# Editing a minibinder against phosphoribosyl-ATP pyrophosphohydrolase

The target is phosphoribosyl-ATP pyrophosphohydrolase: MSDSSNDTLVQTQNWFLKAVPNPTSKNINTQMGCHLEEVVEMLVELNSLTPEYQAQLTNAIGALTVLSDTMKQDAYAFDVAQEQRLAVLDSLADQIVTATGVGVFLGMNVPGALDEVNRSNYSKFENGEPVFNENKKVMKGKDYTPPDLSKFI

Starting binder: SVEEANARMKEIDRQFLKKMRAAWGNEDGDFNVPAEPVLSAEERQEIIDAYKRALQAFLEIISQ

Computed backbone of the complex, before any changes:
Amino acid sequence: MSDSSNDTLVQTQNWFLKAVPNPTSKNINTQMGCHLEEVVEMLVELNSLTPEYQAQLTNAIGALTVLSDTMKQDAYAFDVAQEQRLAVLDSLADQIVTATGVGVFLGMNVPGALDEVNRSNYSKFENGEPVFNENKKVMKGKDYTPPDLSKFI
Amino acid sequence: SVEEANARMKEIDRQFLKKMRAAWGNEDGDFNVPAEPVLSAEERQEIIDAYKRALQAFLEIISQ
């Protein structure tokens, strides 16, 4: 059960602070690419009313996935200039709001799902700390269990 | 039928994502991926090009 005295999103932030304590331009670009892939993961599940809408959907999936690949490949592909930081933060907050809204209108429990994803991500840690392989990936520790979101749909 | 064509393209979309995740050693869709991909840039481009050809074929079918 999520700890109701703790903000679930703060728990997610704390996970990344442990997993990537000193983020580089590589980490930033890779994370933006991963974020785009999560959008694509939703898009590939949508049913289209018409073939024209399917074509729009497929075009978007392709463009976002190509951009994600570029972001993950090129550590310096994109940056956020100092003067754009406020606009970027505003957009990130709005992305969280609108993603939650999609869940609400579909009758899903997004906060519960996020709590379960947090539980799973933290189960990768050993003694509360990440364990990394030589390729900088957080290893799945001995007590790792994958998320089960079936009760939140 | 239109429903059948849409369903086929939807499955191609799903397989495209799956292939690109596998190309990065990330079949599980983890939130932190390996620093280096499993497939070369050329091999990943071949997957992208095949996907673009599939979209073009779909567009030709629906224009008839």

All structures and binding outcomes here are predictions from a modeled interface, not measurements.

## Trial 1: P37D+R44L

What happens when the binder's loop gains an acid and helix 2 loses an arginine?

Prediction: The pair scores far below the start, which remains the current lead. Binder P37 only grazes the target, but R44 salt-bridges target D69 and hydrogen-bonds to Q73. Leucine can do neither, a plausible cause, though the variant has no reliable pose.

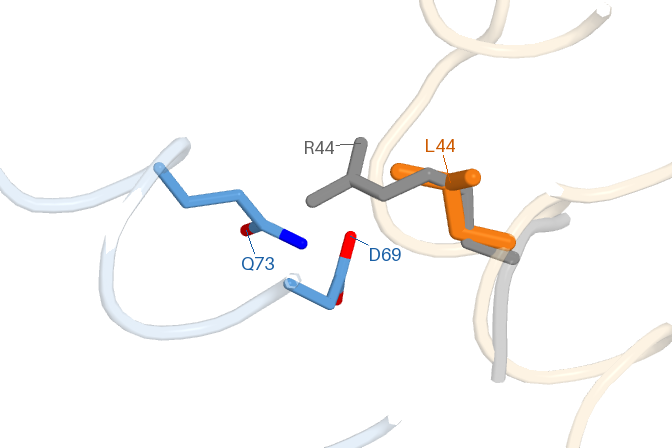
R44L near target D69 and Q73, with the old side chain gray, the new orange and target residues blue. Each close-up shows one of several predicted models, with close polar atoms joined by dashes; the description keeps to bonds found in a majority of the models.

## Trial 2: D28Y+F31L

How does the loop respond to adding one ring and removing another?

Prediction: Predicted affinity is about unchanged. Binder L31 still meets target F16 and N121. Binder Y28 gives up the salt bridge to target K140, but its neighbor E27 takes over, perhaps compensating.

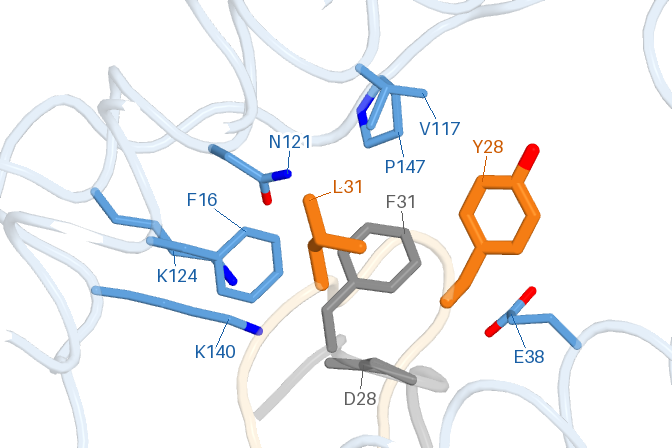
D28Y+F31L near target F16, N121 and K140.

## Trial 3: F58L+I62P

What do leucine and proline do at the end of helix 2?

Prediction: Predicted affinity decreases. Binder F58 and I62 originally rest against target P51. The new placement is uncertain, but leucine offers less surface and proline may fray the helix.

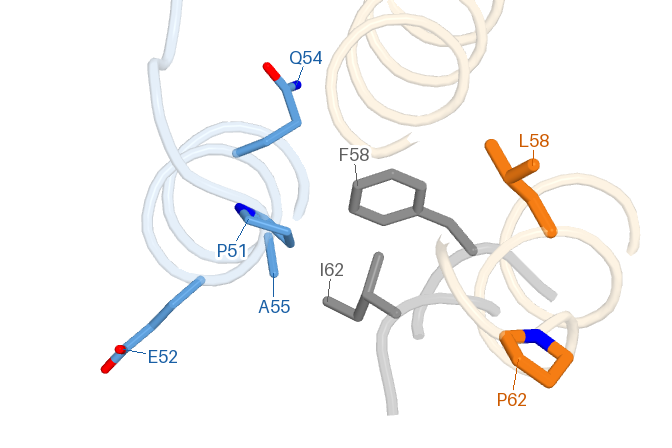
F58L+I62P near target P51, Q54 and A55.

## Trial 4: R14E+D28N

What if a helix 1 charge is reversed and a loop charge neutralized?

Prediction: This is predicted to be strongly deleterious. No dependable pose emerges. Binder R14 pairs with target E45, which glutamate would probably repel, while N28 lacks the charge that attracts target K140.

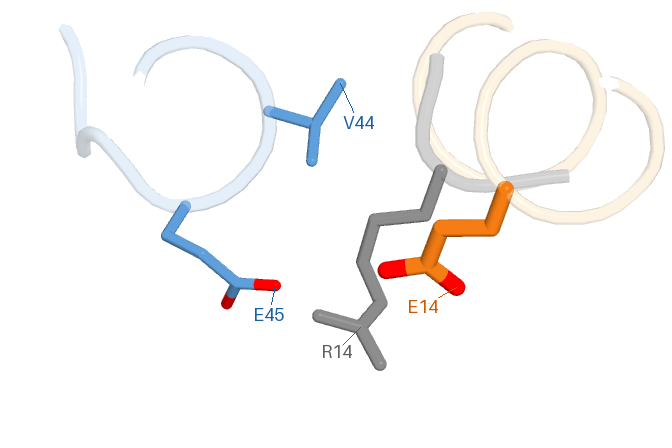
R14E laid onto the earlier design's pose, beside target V44 and E45.

## Trial 5: M9R+F58Q

How do polar replacements for a hydrophobic residue on each helix fare?

Prediction: They score below the current lead. Binder M9 lies against target T58, and binder F58 covers target P51, Q54 and A55. Polar groups may be costly to bury there, although the new geometry is unresolved.

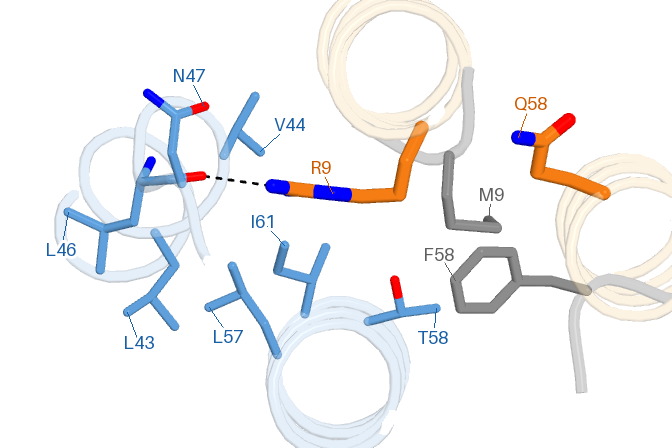
M9R+F58Q with target V44, L57, T58 and I61.

## Trial 6: R21L+D28F

What if charges in helix 1 and the loop become hydrophobic?

Prediction: Predicted affinity is much lower. The variant cannot be placed confidently. Binder R21 bridges target E37, E38 and E41, an acidic cluster that leucine cannot balance. Since losing binder D28 is tolerated in trial 2, R21L is the likelier cause.

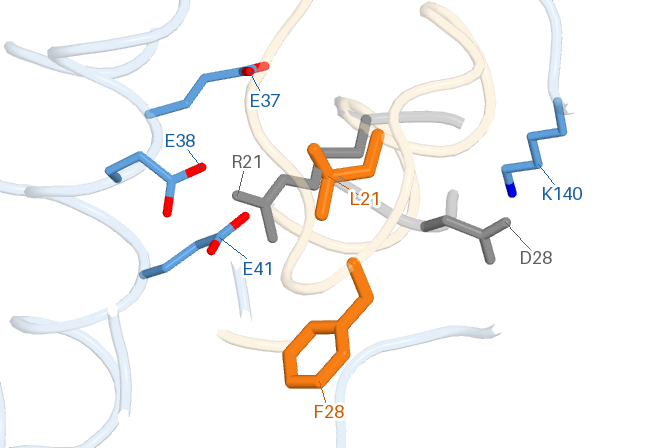
R21L+D28F near target E37, E38, E41 and K140.

## Trial 7: F31P+Y51H

What comes of smaller rings in the loop and helix 2?

Prediction: Predicted affinity increases, and this variant becomes the current lead. Binder position 31 trades target F16, V117 and N121 for E38. Binder H51 still touches target T58 but lacks tyrosine's hydrogen bond to its backbone. These contacts don't explain the gain. Proline may stiffen the loop usefully, but neither edit is tested alone.

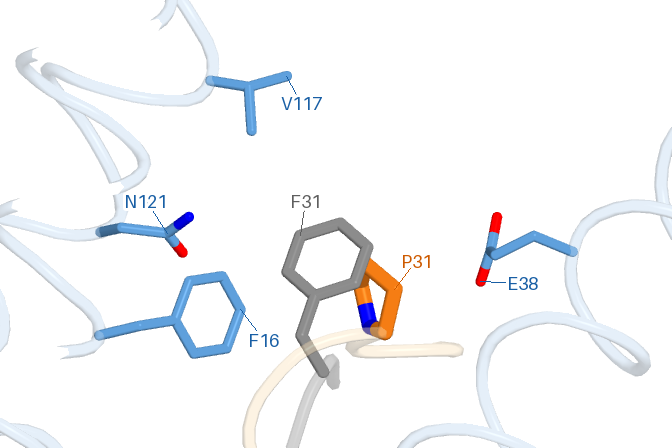
F31P with target F16, E38, V117 and N121.

## Trial 8: R21K+W24F

Can similar side chains stand in near the end of helix 1?

Prediction: The swaps are predicted to be harmful. Binder K21 keeps the salt bridge to target E41 but not those to E37 and E38. Binder F24 lacks tryptophan's ring NH and loses the hydrogen bond to target D69.

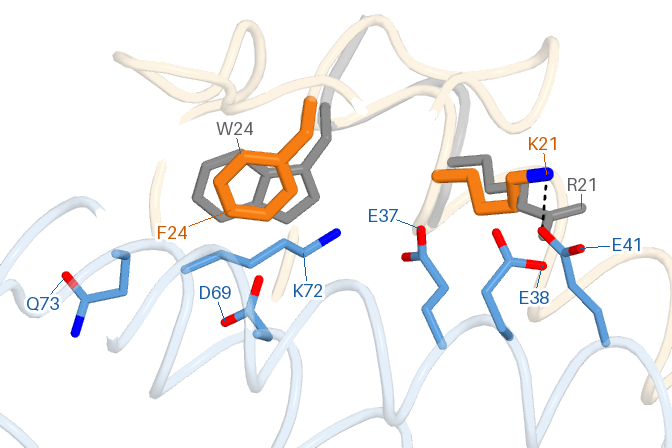
R21K+W24F near target E37, E38, E41 and D69.

## Trial 9: F16N+L17I

How does the middle of helix 1 take an amide and a β-branched residue?

Prediction: Predicted affinity is lower. Binder F16 covers target I61 and T65, whereas asparagine hardly reaches T65. Binder I17 retains target V40, E41 and V44 but loses E37. Thinner packing may be responsible.

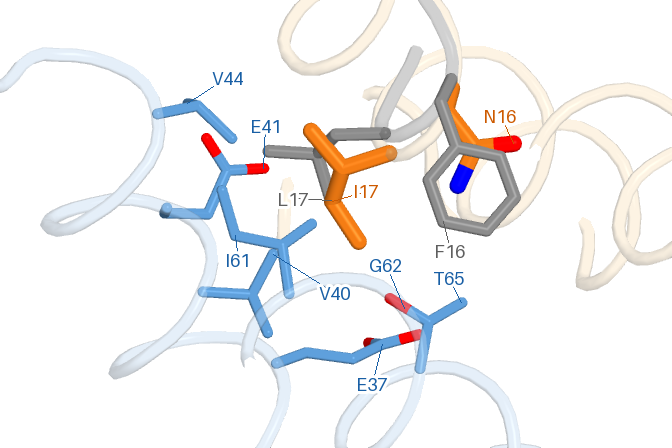
F16N+L17I near target V40, V44, I61 and T65.

## Trial 10: K10N+H51Q

What does an amide on each helix do?

Prediction: The variant scores below the current lead. Binder K10 hydrogen-bonds to target N47 and the E45 backbone, while the shorter asparagine finds the L46 backbone instead. Binder Q51 only brushes target T58, and binder R14 loses its salt bridge.

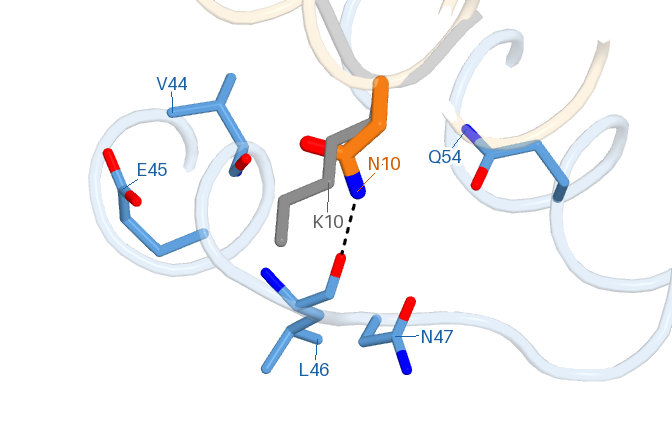
K10N near target E45, L46 and N47.

## Trial 11: N32F+H51F

What about phenylalanines in the loop and helix 2?

Prediction: Together they are predicted to be neutral, so neither is kept. Binder F32 keeps target W15 and exchanges F16 for V20 and K137, while binder F51 adds target G62. Contacts lost along helix 1 may offset these additions.

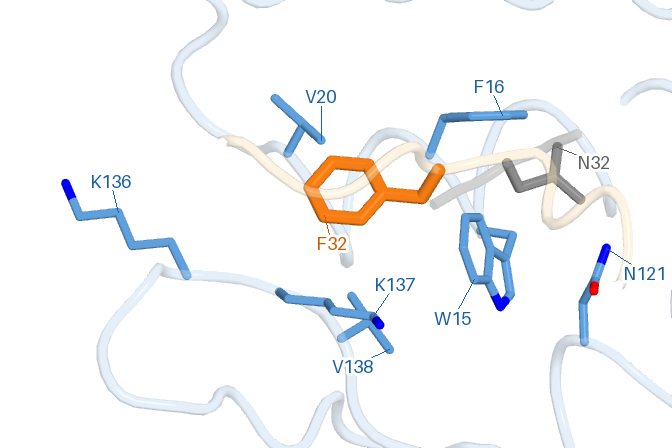
N32F near target W15, F16, V20 and K137.

## Trial 12: R21K+W24Y

How does lysine 21 fare beside a ring that can hydrogen-bond?

Prediction: Predicted affinity decreases. Binder Y24 bonds to target D69 and Q73, yet binder K21 again bridges only target E41. With trial 8, this suggests that arginine's broad charged group suits the acidic cluster better, though R21K is never isolated.

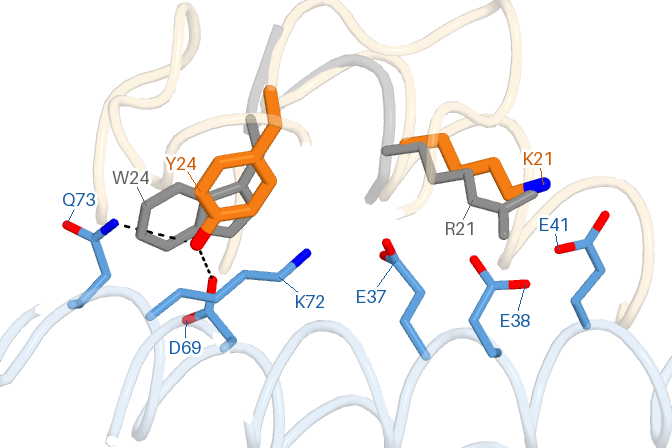
R21K+W24Y near target E37, E38, E41, D69 and Q73.

## Trial 13: P34Q+I48F

What if the loop loses a proline while helix 2 gains bulk?

Prediction: The combination is predicted to be deleterious. Binder Q34 gives up proline's packing against target T30 and C34. Binder F48 spreads from target V66 to T65 and D69, but helix 1 loses contacts, perhaps nudged by the larger ring.

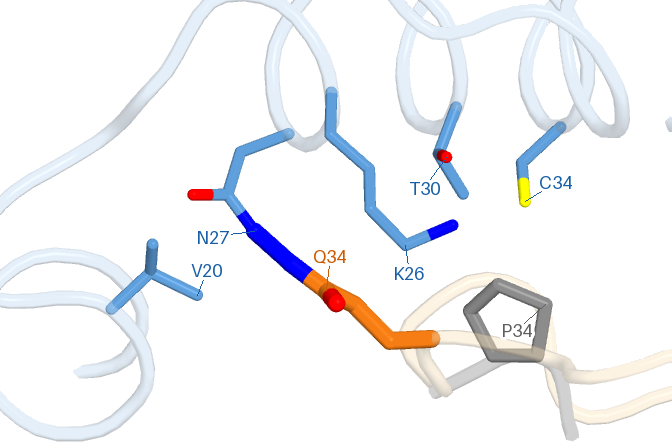
P34Q near target N27, T30 and C34.

## Trial 14: M20N+W24L

What follows from shortening side chains late in helix 1?

Prediction: Predicted affinity decreases sharply. Binder N20 supplies a hydrogen bond to target D69, but binder L24 loses tryptophan's, along with the contact to target K72. Binder R21 also releases target E38. The new bond apparently cannot replace the larger side chains.

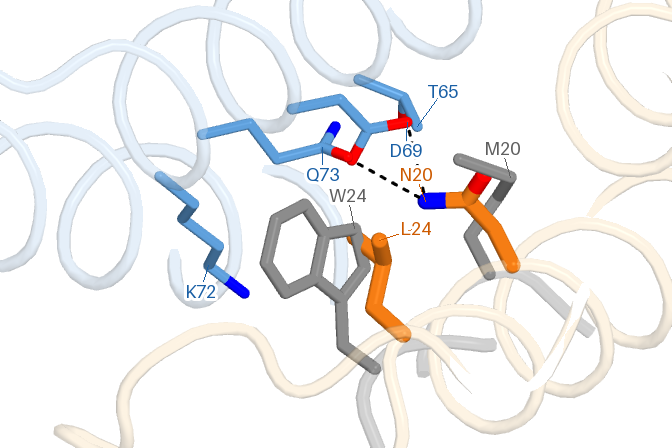
M20N+W24L near target T65, D69, K72 and Q73.

## Trial 15: D13P+R21K

How does helix 1 respond to proline alongside lysine 21?

Prediction: It scores far below the current lead, with no trustworthy pose. Binder D13 hydrogen-bonds to target Q54 and T58. Proline cannot do so and may kink the helix, which could explain a steeper drop than in other R21K variants.

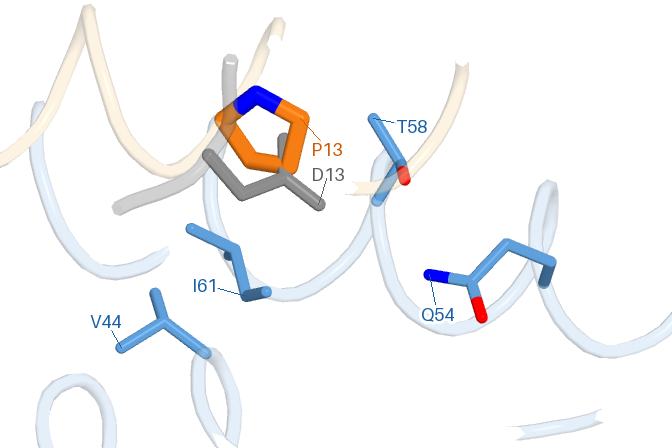
D13P near target V44, Q54, T58 and I61.

## Trial 16: D13E+R14E

What do adjacent glutamates do in helix 1?

Prediction: They are predicted to be very harmful. The binding geometry is uncertain. As in trial 4, binder E14 would face the like-charged target E45, and the longer binder E13 may overshoot target Q54 and T58.

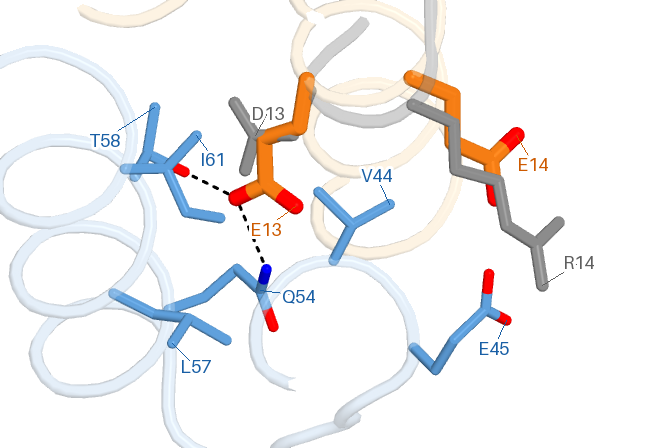
D13E+R14E near target E45, Q54 and T58.

## Trial 17: P34G+L55F

What about glycine in the loop and phenylalanine in helix 2?

Prediction: The pair is predicted to be beneficial and joins the current lead. Binder F55 meets target A55, T58 and N59, just as leucine does. Binder G34 makes little contact, but binder G25 gains a backbone hydrogen bond to target K137, and binder P31 settles against target W15 and F16. A freer loop, a broader ring or both could be responsible.

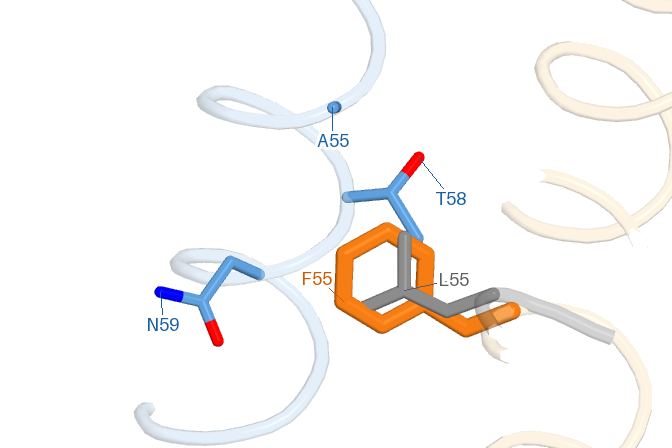
L55F beside target A55, T58 and N59.

## Trial 18: D13R+M20L

What if helix 1 trades aspartate for arginine and methionine for leucine?

Prediction: Predicted affinity is far lower. Binder R13 still bonds to target Q54 and T58, but the pose shifts, possibly to fit its length, and binder V2, N6 and M9 lose contacts. Binder L20 no longer reaches target D69.

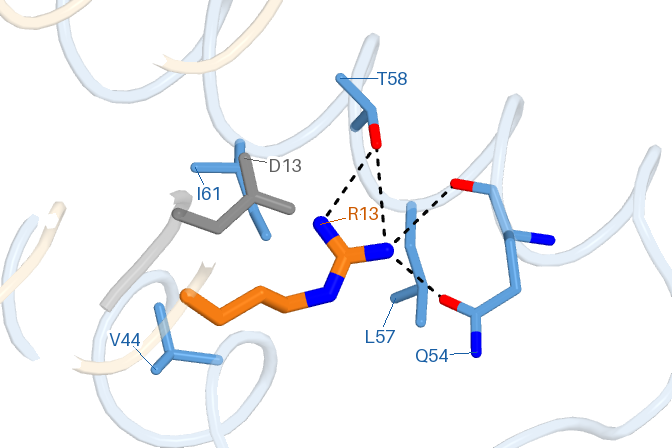
D13R near target V44, Q54, T58 and I61.

## Trial 19: Q15E+F58Y

What do an extra acid on helix 1 and a hydroxyl on helix 2 bring?

Prediction: The variant scores below the current lead. Binder position 15 has no stable target contact either way. Binder Y58 keeps its packing and adds a hydrogen bond to the target P51 backbone. These local contacts don't explain the decline, though binder D30 and V33 lose interactions in the loop.

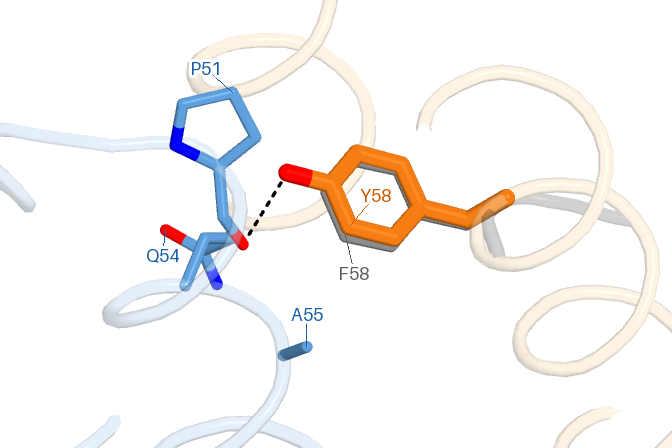
F58Y near target P51, Q54 and A55.

## The best design: F31P+P34G+Y51H+L55F

Combining the edits from trials 7 and 17, this design has far higher predicted affinity than the start: SVEEANARMKEIDRQFLKKMRAAWGNEDGDPNVGAEPVLSAEERQEIIDAHKRAFQAFLEIISQ

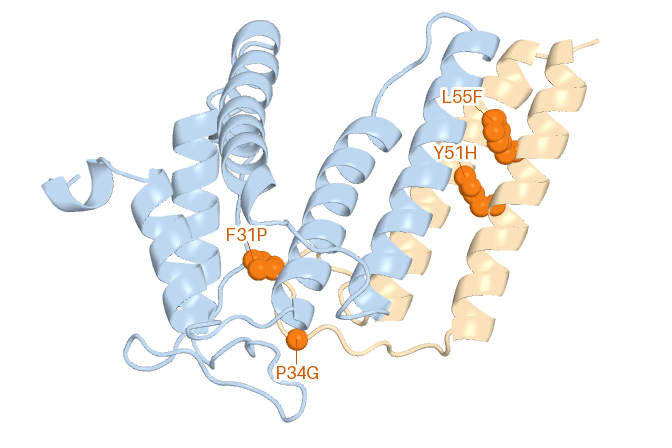
The final complex, with the target pale blue, the binder pale orange and side chains that differ from the start as orange spheres.

## What this target wants

Because edits come in pairs, single-position preferences are inferences. On binder helix 1, the predictions favor arginines at 14 and 21, facing target E45 and the E37, E38 and E41 cluster. They also favor lysine at 10 and a short aspartate at 13 for hydrogen bonding, substantial hydrophobic side chains at 9, 16, 17 and 20, and tryptophan at 24 against target D69.

On binder helix 2, they favor arginine at 44, also facing target D69, isoleucine at 48, and phenylalanines at 55 and 58. Position 51 and parts of the loop are more accommodating, with proline at 31 and glycine at 34 in the top-ranked design.

The predictions argue against prolines within the helices, an acid at 14, an oversized residue at 13, and shrinking the helix 1 packing residues or making them polar.